Antibody substitutions at the surface of Pseudomonas GroES

The antibody Fv covered a patch of the Pseudomonas co-chaperonin GroES made of several strands, neighbouring loops and a short helix. The patch offered an exposed tyrosine, hydrophobic side chains and a mix of polar and charged groups. All structures and binding effects described here were computed, and none was measured.

Target sequence: MKLRPLHDRVVIRRSEEETKTAGGIVLPGSAAEKPNRGEIVAVGTGRVLDNGEVRALAVKVGDKVVFGPYSGSNTVKVDGEDLLVMSENEILAVVEG

Starting Fv: VH: EVKLVESGGDLVKPGGSLKLSCAASGFTFDDFAMSWVRQTPDKRLEWVATITQKGAETYYPDSVKGRFTISRDNAKNTLYLQIDSLKSEDTAIYFCARVPDRDYGSYWGQGTSVTVSS VL: DIVMTQSPATLSVTPGDRVSLSCRASQTIEFLLHWYQQKSHESPRLLIKFASTRISGIPSRFSGSGSGSDFTLSINSVEPEDVGVYYCQNFYRVPETFGGGTKLEIK

Structure prediction before any mutation:
């Protein structure tokens, strides 16, 4: 089952914490916190403006993004996986490269 | 013009309670997450609570969790902070602040003073 | 918790000097750092959001740089009105944490 976000909403698969050092050693006790990063897996149709026109979103499926600390609480469980749903304006940057 | 005006600060005894208010104007209040940040007498800044745009989620540091409750009334453009079981270390100026996002900056009110003294 | 360390604690300068204020985070906060200015008897004012984005109305002599764990606020040519305390703030992770501040004063 997939979520279909409405309007300016996006669905994000949050990145897992990287717990390894440069040498590949997993750090004990450090695995609890996830980064404020993820990959967009679905996007809404666009932001509906006051005049009824639809403005396209600045992000697309496959984009790797950074978001703020208060955006990570909007979790929806889909097929046993926790996904984030947020408005496009809560995305601070797309990671290039 | 964005304005945030705090009120409700007072002199209280340890174990007491206060409810702080913050009246907001000049922006669409329910588009923004809001925070309380306090400044202690030594001038250090400490974040104490954040509430999301619609009030669905609240966040606190461990130092105040269970004693402080942030809430908002979006119909009245007002942010609140209930502070219970007050301790001497809660003595500070309490600021209401709008959380910045990609497009918009932050604004802080003038603060309201809370003093906890025997 | 992410510890934010600012240095120096106090910086005494002459108007016209170029100054740099340091903020170091105890772990990466990527670019999610804010800089505030607090003048005497005033509330903090946001100068720079997200490490390098200057807020509208802030003079162009203020700039922010850095990412990861090392950040710098620069004032290209200090003016007397810049006297105050400057704070950096972790906005990457709850709890939000502030540095201890750098006091800027005129000799």
């Amino acid at each position: 089952m997939k979520l279909r976000p409405l309007h300016d909403r996006v669905v994000i698969r949050r990145s897992e914490e990287e717990t390894k050092t440069a040498g590949g050693i997993v750090l004990p006790g450090s695995a609890a916190e996830k980064p404020n990063r993820g990959e967009i897996v679905a996007v809404g149709t666009g932001r509906v403006l006051d005049n009824g026109e639809v403005r396209a979103l600045a992000v697309k499926v496959g984009d790797k993004v950074v978001f703020g600390p208060y955006s990570g609480s909007n979790t929806v469980k889909v097929d046993g996986e926790d996904l984030l749903v947020m408005s496009e304006n809560e995305i601070l940057a797309v990671v290039e490269g | 013009e964005v304005k945030l005006v705090e009120s409700g600060g007072d002199l209280v005894k340890p174990g007491g309670s206060l409810k702080l208010s913050c009246a907001a104007s000049g922006f669409t209040f329910d588009d923004f997450a809001m925070s309380w940040v306090r400044q202690t007498p030594d001038k250090r800044l400490e974040w104490v609570a954040t509430i999301t745009q619609k009030g669905a989620e609240t966040y606190y540091p461990d130092s105040v969790k269970g004693r402080f409750t942030i809430s908002r009334d979006n119909a009245k453009n007002t942010l609140y902070l209930q502070i219970d079981s007050l301790k001497s270390e809660d003595t500070a100026i309490y600021f209401c602040a709008r959380v910045p996002d990609r497009d918009y900056g932050s604004y802080w009110g003038q603060g309201t003073s809370v003093t906890v003294s025997s | 918790d992410i510890v934010m360390t600012q240095s120096p604690a106090t910086l005494s300068v002459t108007p016209g000097d170029r100054v740099s204020l340091s903020c170091r985070a105890s772990q990466t906060i990527e670019f999610l750092l804010h800089w505030y200015q607090q003048k005497s008897h005033e509330s903090p004012r946001l100068l720079i959001k997200f490490a390098s984005t200057r807020i509208s109305g802030i003079p162009s002599r203020f700039s922010g740089s850095g990412s990861g764990s090392d950040f710098t606020l620069s004032i290209n040519s200090v003016e007397p009105e810049d006297v105050g305390v400057y704070y950096c703030q972790n906005f990457y992770r709850v709890p939000e944490t502030f540095g201890g501040g750098t006091k800027l004063e005129i000799k």

Binder residues are marked HC (heavy chain) or LC (light chain), and unmarked residues belong to GroES. Numbering runs sequentially along each chain, without an antibody numbering scheme. Each mutant was compared with the parent sequence, meaning the best design up to that point.

1. HC D101N, in CDR-H3, was predicted to be beneficial. The aspartate had made no lasting contact, whereas the asparagine rested against Asn89 in the target helix. Removing a negative charge near Glu88 and Glu90 may have helped. Although LC Tyr92 lost its packing against Asn36, this mutant became the parent sequence.

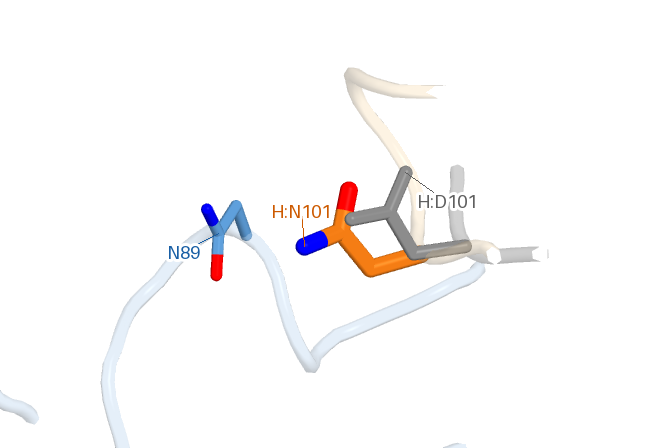
HC D101N beside Asn89, with the old side chain gray, the new one orange and target residues blue, as in all close-ups. Only one of the repeated predictions is pictured each time, with dashes for its possible hydrogen bonds; a bond that most other predictions lack is treated as absent in the text.

2. HC R102S, also in CDR-H3, was predicted to be neutral and was not kept. The arginine had formed a salt bridge with Glu88 but lay near the like-charged Arg55. Serine gave up both, kept the main-chain hydrogen bond to Asn89 and added hydrogen bonds to the backbone of Asn89 and Ile91. The gains and losses apparently cancelled.

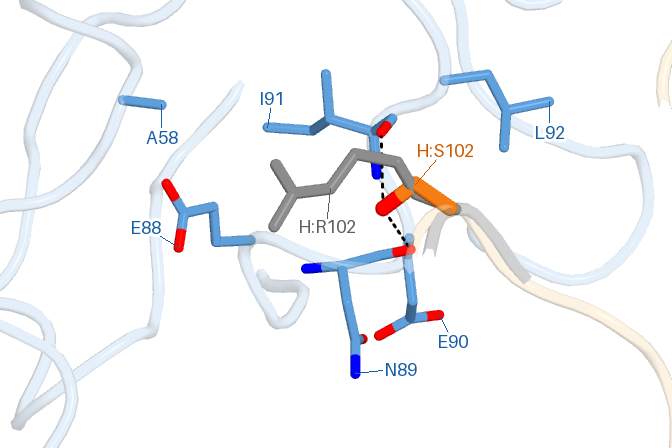
HC R102S with Glu88, Asn89, Ile91 and nearby target residues.

3. LC F31W, in CDR-L1, was disfavored by the calculation. Phenylalanine had lain across Val66, Leu92 and Ala93, while tryptophan touched only Ala93. The larger ring probably could not settle into this hydrophobic patch, and LC Phe31 stayed.

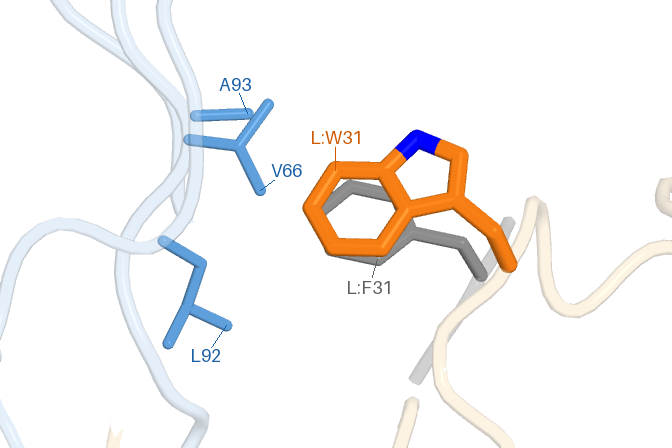
LC F31W with Val66, Leu92 and Ala93.

4. HC Y59L/LC F91R was predicted to be damaging and was dropped. Both original rings, in CDR-H2 and CDR-L3, had pressed against Tyr70, and LC Phe91 had also met Pro69. The mutant could not be placed reliably on the target. Losing aromatic packing or burying a charge could explain this, but the two substitutions were not tested separately.

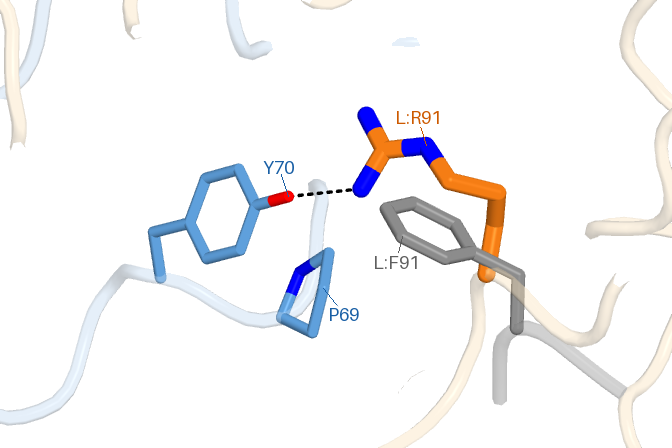
LC F91R with Pro69 and Tyr70.

5. With HC R102H, predicted affinity was lower. Histidine touched Leu92 but lost the Glu88 salt bridge and the main-chain bond to Asn89. Unlike serine, it supplied no replacement hydrogen bonds, which may be why it fared worse. HC Arg102 remained.

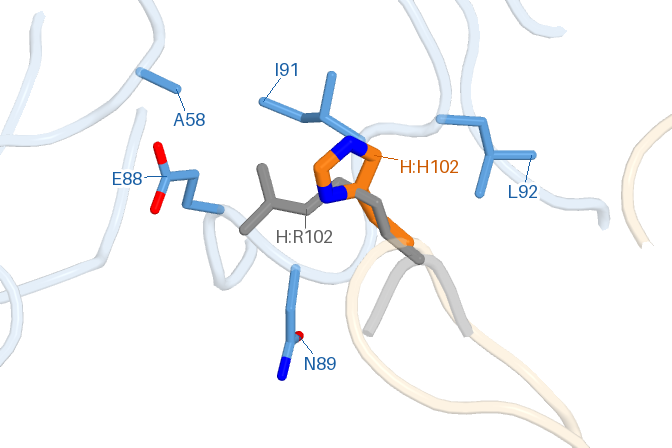
HC R102H with Glu88, Asn89, Leu92 and nearby target residues.

6. HC Y104F, in CDR-H3, was predicted to be tolerated, with no real change, and was not adopted. Neither ring made steady contact with GroES, so the hydroxyl seemed dispensable. A salt bridge appeared between HC Asp31 and Arg47 without bringing a net gain.

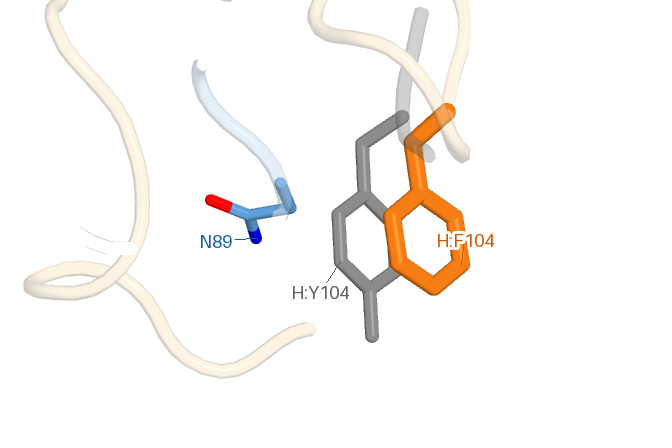
HC Y104F with Asn89.

7. HC R102W was predicted to be deleterious and was discarded. Where arginine had engaged Glu88 and Asn89, tryptophan left the model without a dependable binding arrangement. Together with histidine, this suggested that rigid rings fitted poorly where a flexible or small side chain could be accommodated.

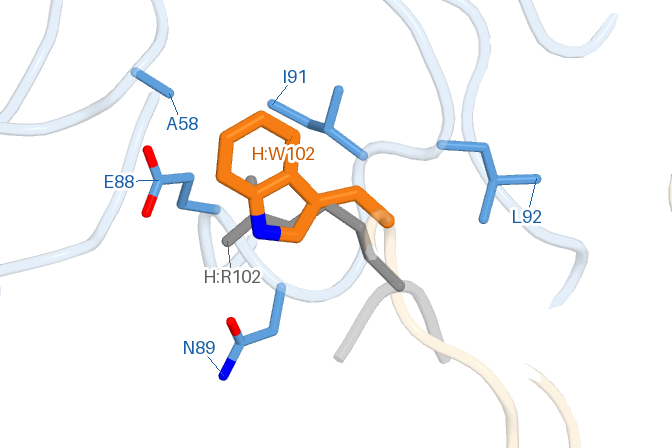
HC R102W with Glu88, Asn89 and nearby target residues.

8. HC Q53K, in CDR-H2, was favored by the calculation. Glutamine had only grazed Glu90, whereas lysine formed a salt bridge with it and a hydrogen bond to Ser87. A long, positive side chain evidently suited this acidic edge of the helix. The mutant became the parent sequence.

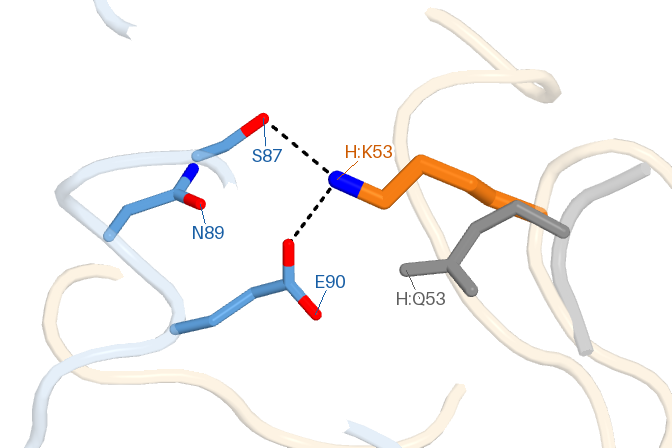
HC Q53K with Ser87, Asn89 and Glu90.

9. HC E57K/N101T had lower predicted affinity and was set aside. In CDR-H2, lysine lay against Ser73, which glutamate had only brushed, but threonine lost the asparagine's contact with Asn89. That loss was a plausible cause, although the lysine might also have contributed.

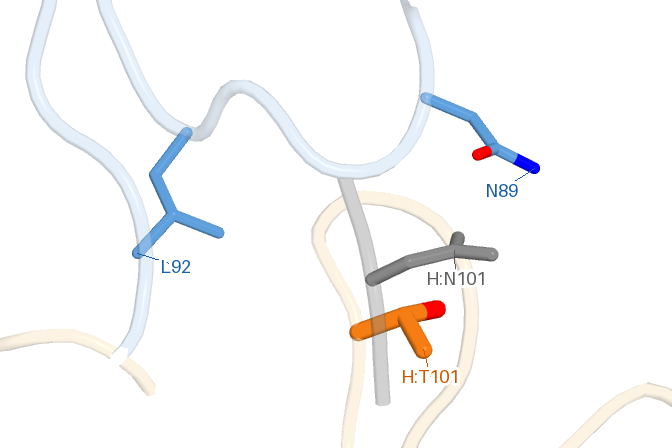
HC N101T with Asn89 and Leu92.

10. HC T50H/N101I was disfavored by the calculation and was not kept. In CDR-H2, histidine still touched Tyr70 but lacked the threonine's hydrogen bond, while isoleucine preserved contact with Asn89. HC Val99 withdrew from Tyr70, HC Arg102 shifted its packing from Asn89 to Leu92, and LC Arg93 gained a hydrogen bond to Asn36. Either substitution could have disturbed the fit.

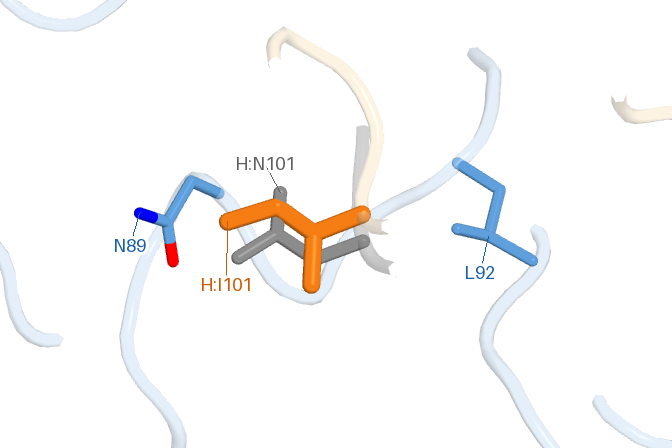
HC N101I with Asn89 and Leu92.

11. HC R102S/LC F91W was predicted to be advantageous and became the parent sequence. Serine again traded the Glu88 salt bridge for bonds to the target backbone. Tryptophan kept the phenylalanine's contacts with Pro69 and Tyr70 and extended to Gly68 and Leu92. HC Asp103 gained a salt bridge with Arg47 and a hydrogen bond to Asn89, while LC Leu32 left Leu92. Serine alone had been neutral in an earlier parent, which pointed to the larger ring or the combination, but tryptophan was never tested alone.

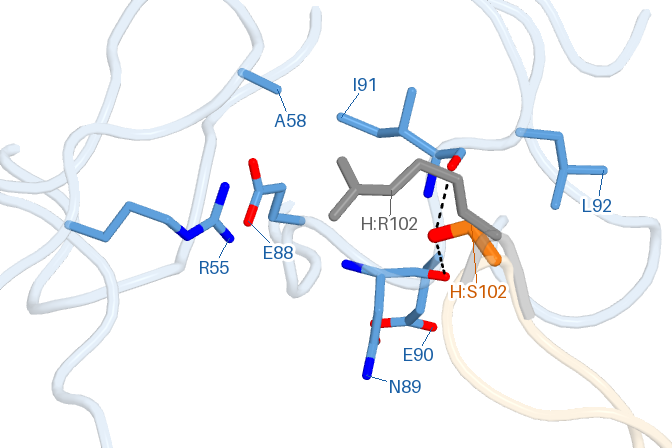
HC R102S with Arg55, Glu88, Asn89, Ile91 and nearby target residues.

12. HC T50N was predicted to be strongly deleterious. Like threonine, asparagine touched Tyr70 and hydrogen-bonded to it, so the contacts did not explain the large drop. HC Thr50 was retained.

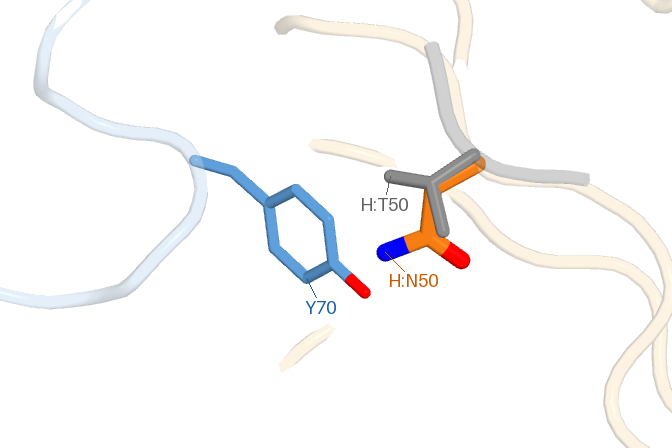
HC T50N with Tyr70.

13. For HC D103T/LC E96L, predicted affinity was much lower, and the parent sequence stood. The CDR-H3 aspartate had bonded to Arg47 and Asn89, and the CDR-L3 glutamate had hydrogen-bonded to Tyr70. With both carboxylates gone, no trustworthy complex emerged. Threonine cannot form a salt bridge and a leucine side chain cannot hydrogen-bond, so either might have been responsible.

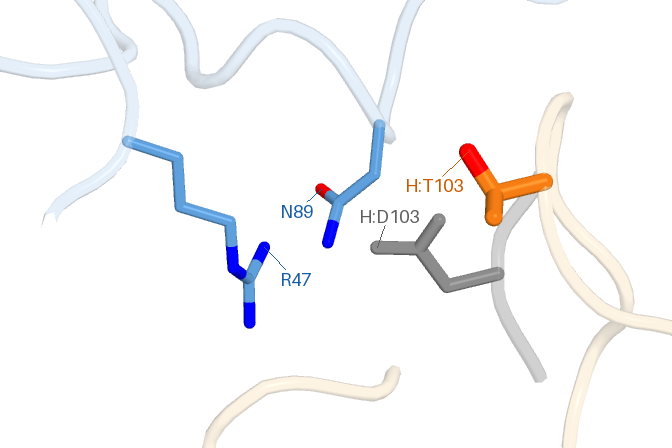
HC D103T with Arg47 and Asn89.

14. HC A33G/E57P was predicted to be beneficial and became the parent sequence. Neither alanine nor glycine in CDR-H1 made steady target contact, and proline lay against Ser73 as glutamate had. HC Val99 lost contact with Tyr70, and LC Trp91 with Leu92. The contacts did not account for the gain, which might have reflected a change in loop shape from either substitution.

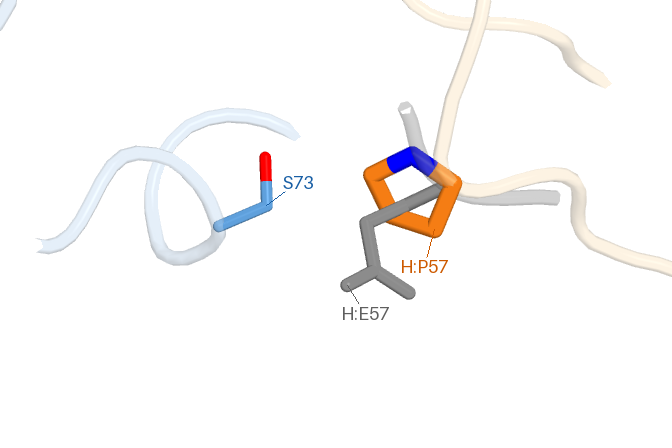
HC E57P with Ser73.

15. LC F50I/E96Y was heavily disfavored by the calculation and was dropped. The CDR-L2 phenylalanine had covered Leu92, and the glutamate had hydrogen-bonded to Tyr70. The mutant's placement was too uncertain to assign new contacts. Both mutants lacking LC Glu96 had now fared very poorly, suggesting that it mattered, though each carried another substitution.

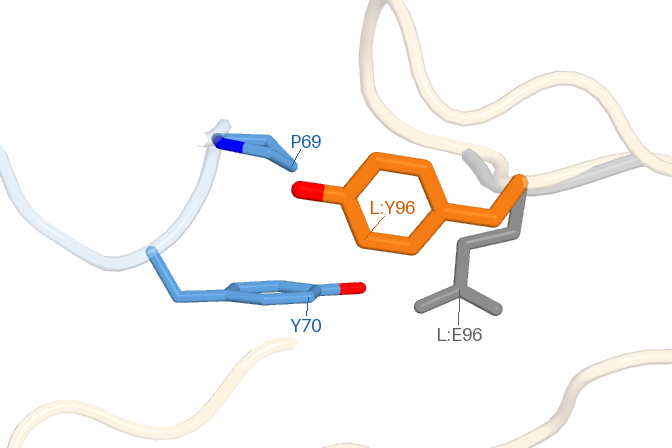
LC E96Y with Pro69 and Tyr70, overlaid on the pose of the parent sequence.

16. HC S102R/LC E30D was predicted to be damaging and was not kept. Arginine regained Glu88 but gave up the serine's side-chain hydrogen bonds, while the shorter CDR-L1 acid preserved the salt bridge with Arg37. LC Leu32 and LC Tyr92 recovered contacts with Leu92 and Asn36, respectively. However, HC Asp103 lost its bonds to Arg47 and Asn89, and HC Lys53 its bond to Ser87. Serine may have supported this polar network, although the LC substitution could not be excluded.

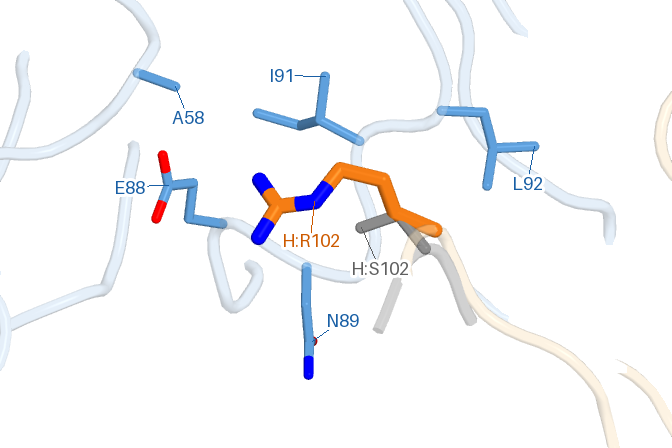
HC S102R with Glu88, Asn89, Ile91 and nearby target residues.

17. HC Y59F/LC V94T was predicted to be neutral, leaving the parent sequence unchanged. Both positions, in CDR-H2 and CDR-L3, still lay against Tyr70. Each replacement roughly preserved side-chain shape, which seemed to matter more here than a hydroxyl group.

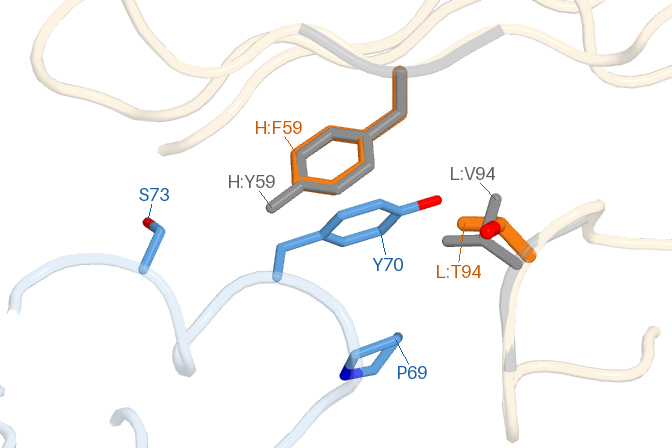
HC Y59F/LC V94T with Pro69, Tyr70 and Ser73.

The best design was mutant 14, which carried HC A33G/Q53K/E57P/D101N/R102S and LC F91W. It was predicted to be far superior to the starting Fv, and its interface was modelled with confidence.

Final Fv: VH: EVKLVESGGDLVKPGGSLKLSCAASGFTFDDFGMSWVRQTPDKRLEWVATITKKGAPTYYPDSVKGRFTISRDNAKNTLYLQIDSLKSEDTAIYFCARVPNSDYGSYWGQGTSVTVSS VL: DIVMTQSPATLSVTPGDRVSLSCRASQTIEFLLHWYQQKSHESPRLLIKFASTRISGIPSRFSGSGSGSDFTLSINSVEPEDVGVYYCQNWYRVPETFGGGTKLEIK

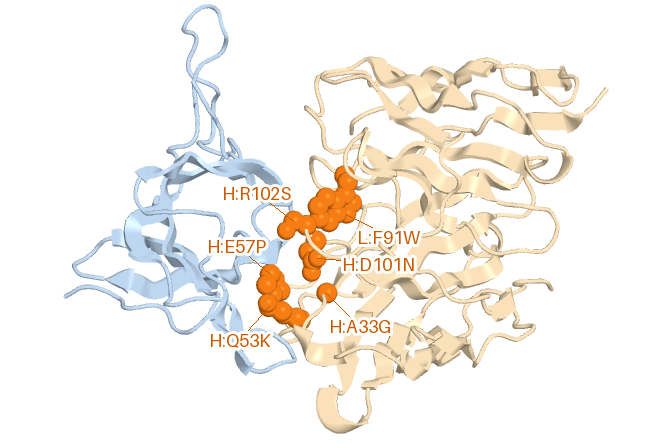
The final complex, with GroES pale blue, the Fv pale orange and side chains that differ from the start as orange spheres.

Overall, the predictions favored a binder that enclosed Tyr70. HC Thr50 and LC Glu96 supplied hydrogen bonds, LC Trp91 spread a broad ring over Gly68 to Tyr70, and an aromatic ring at HC 59 and a small branched side chain at LC 94 completed the packing. Phenylalanines at LC 31 and LC 50 covered the hydrophobic patch around Leu92.

Around the helix, the calculations preferred a positive HC Lys53 facing Glu90, a neutral amide at HC 101, a small hydroxyl-bearing HC Ser102 reaching the target backbone, and an acidic HC Asp103 facing Arg47. LC Glu30 and LC Arg93 added complementary charges for Arg37 and Glu33. The predictions argued against rings at HC 102, tryptophan at LC 31 and asparagine at HC 50. Less certainly, because the evidence came from paired substitutions, they also argued against histidine at HC 50 and against removing the rings or carboxylates that held Tyr70, Leu92 and Arg47.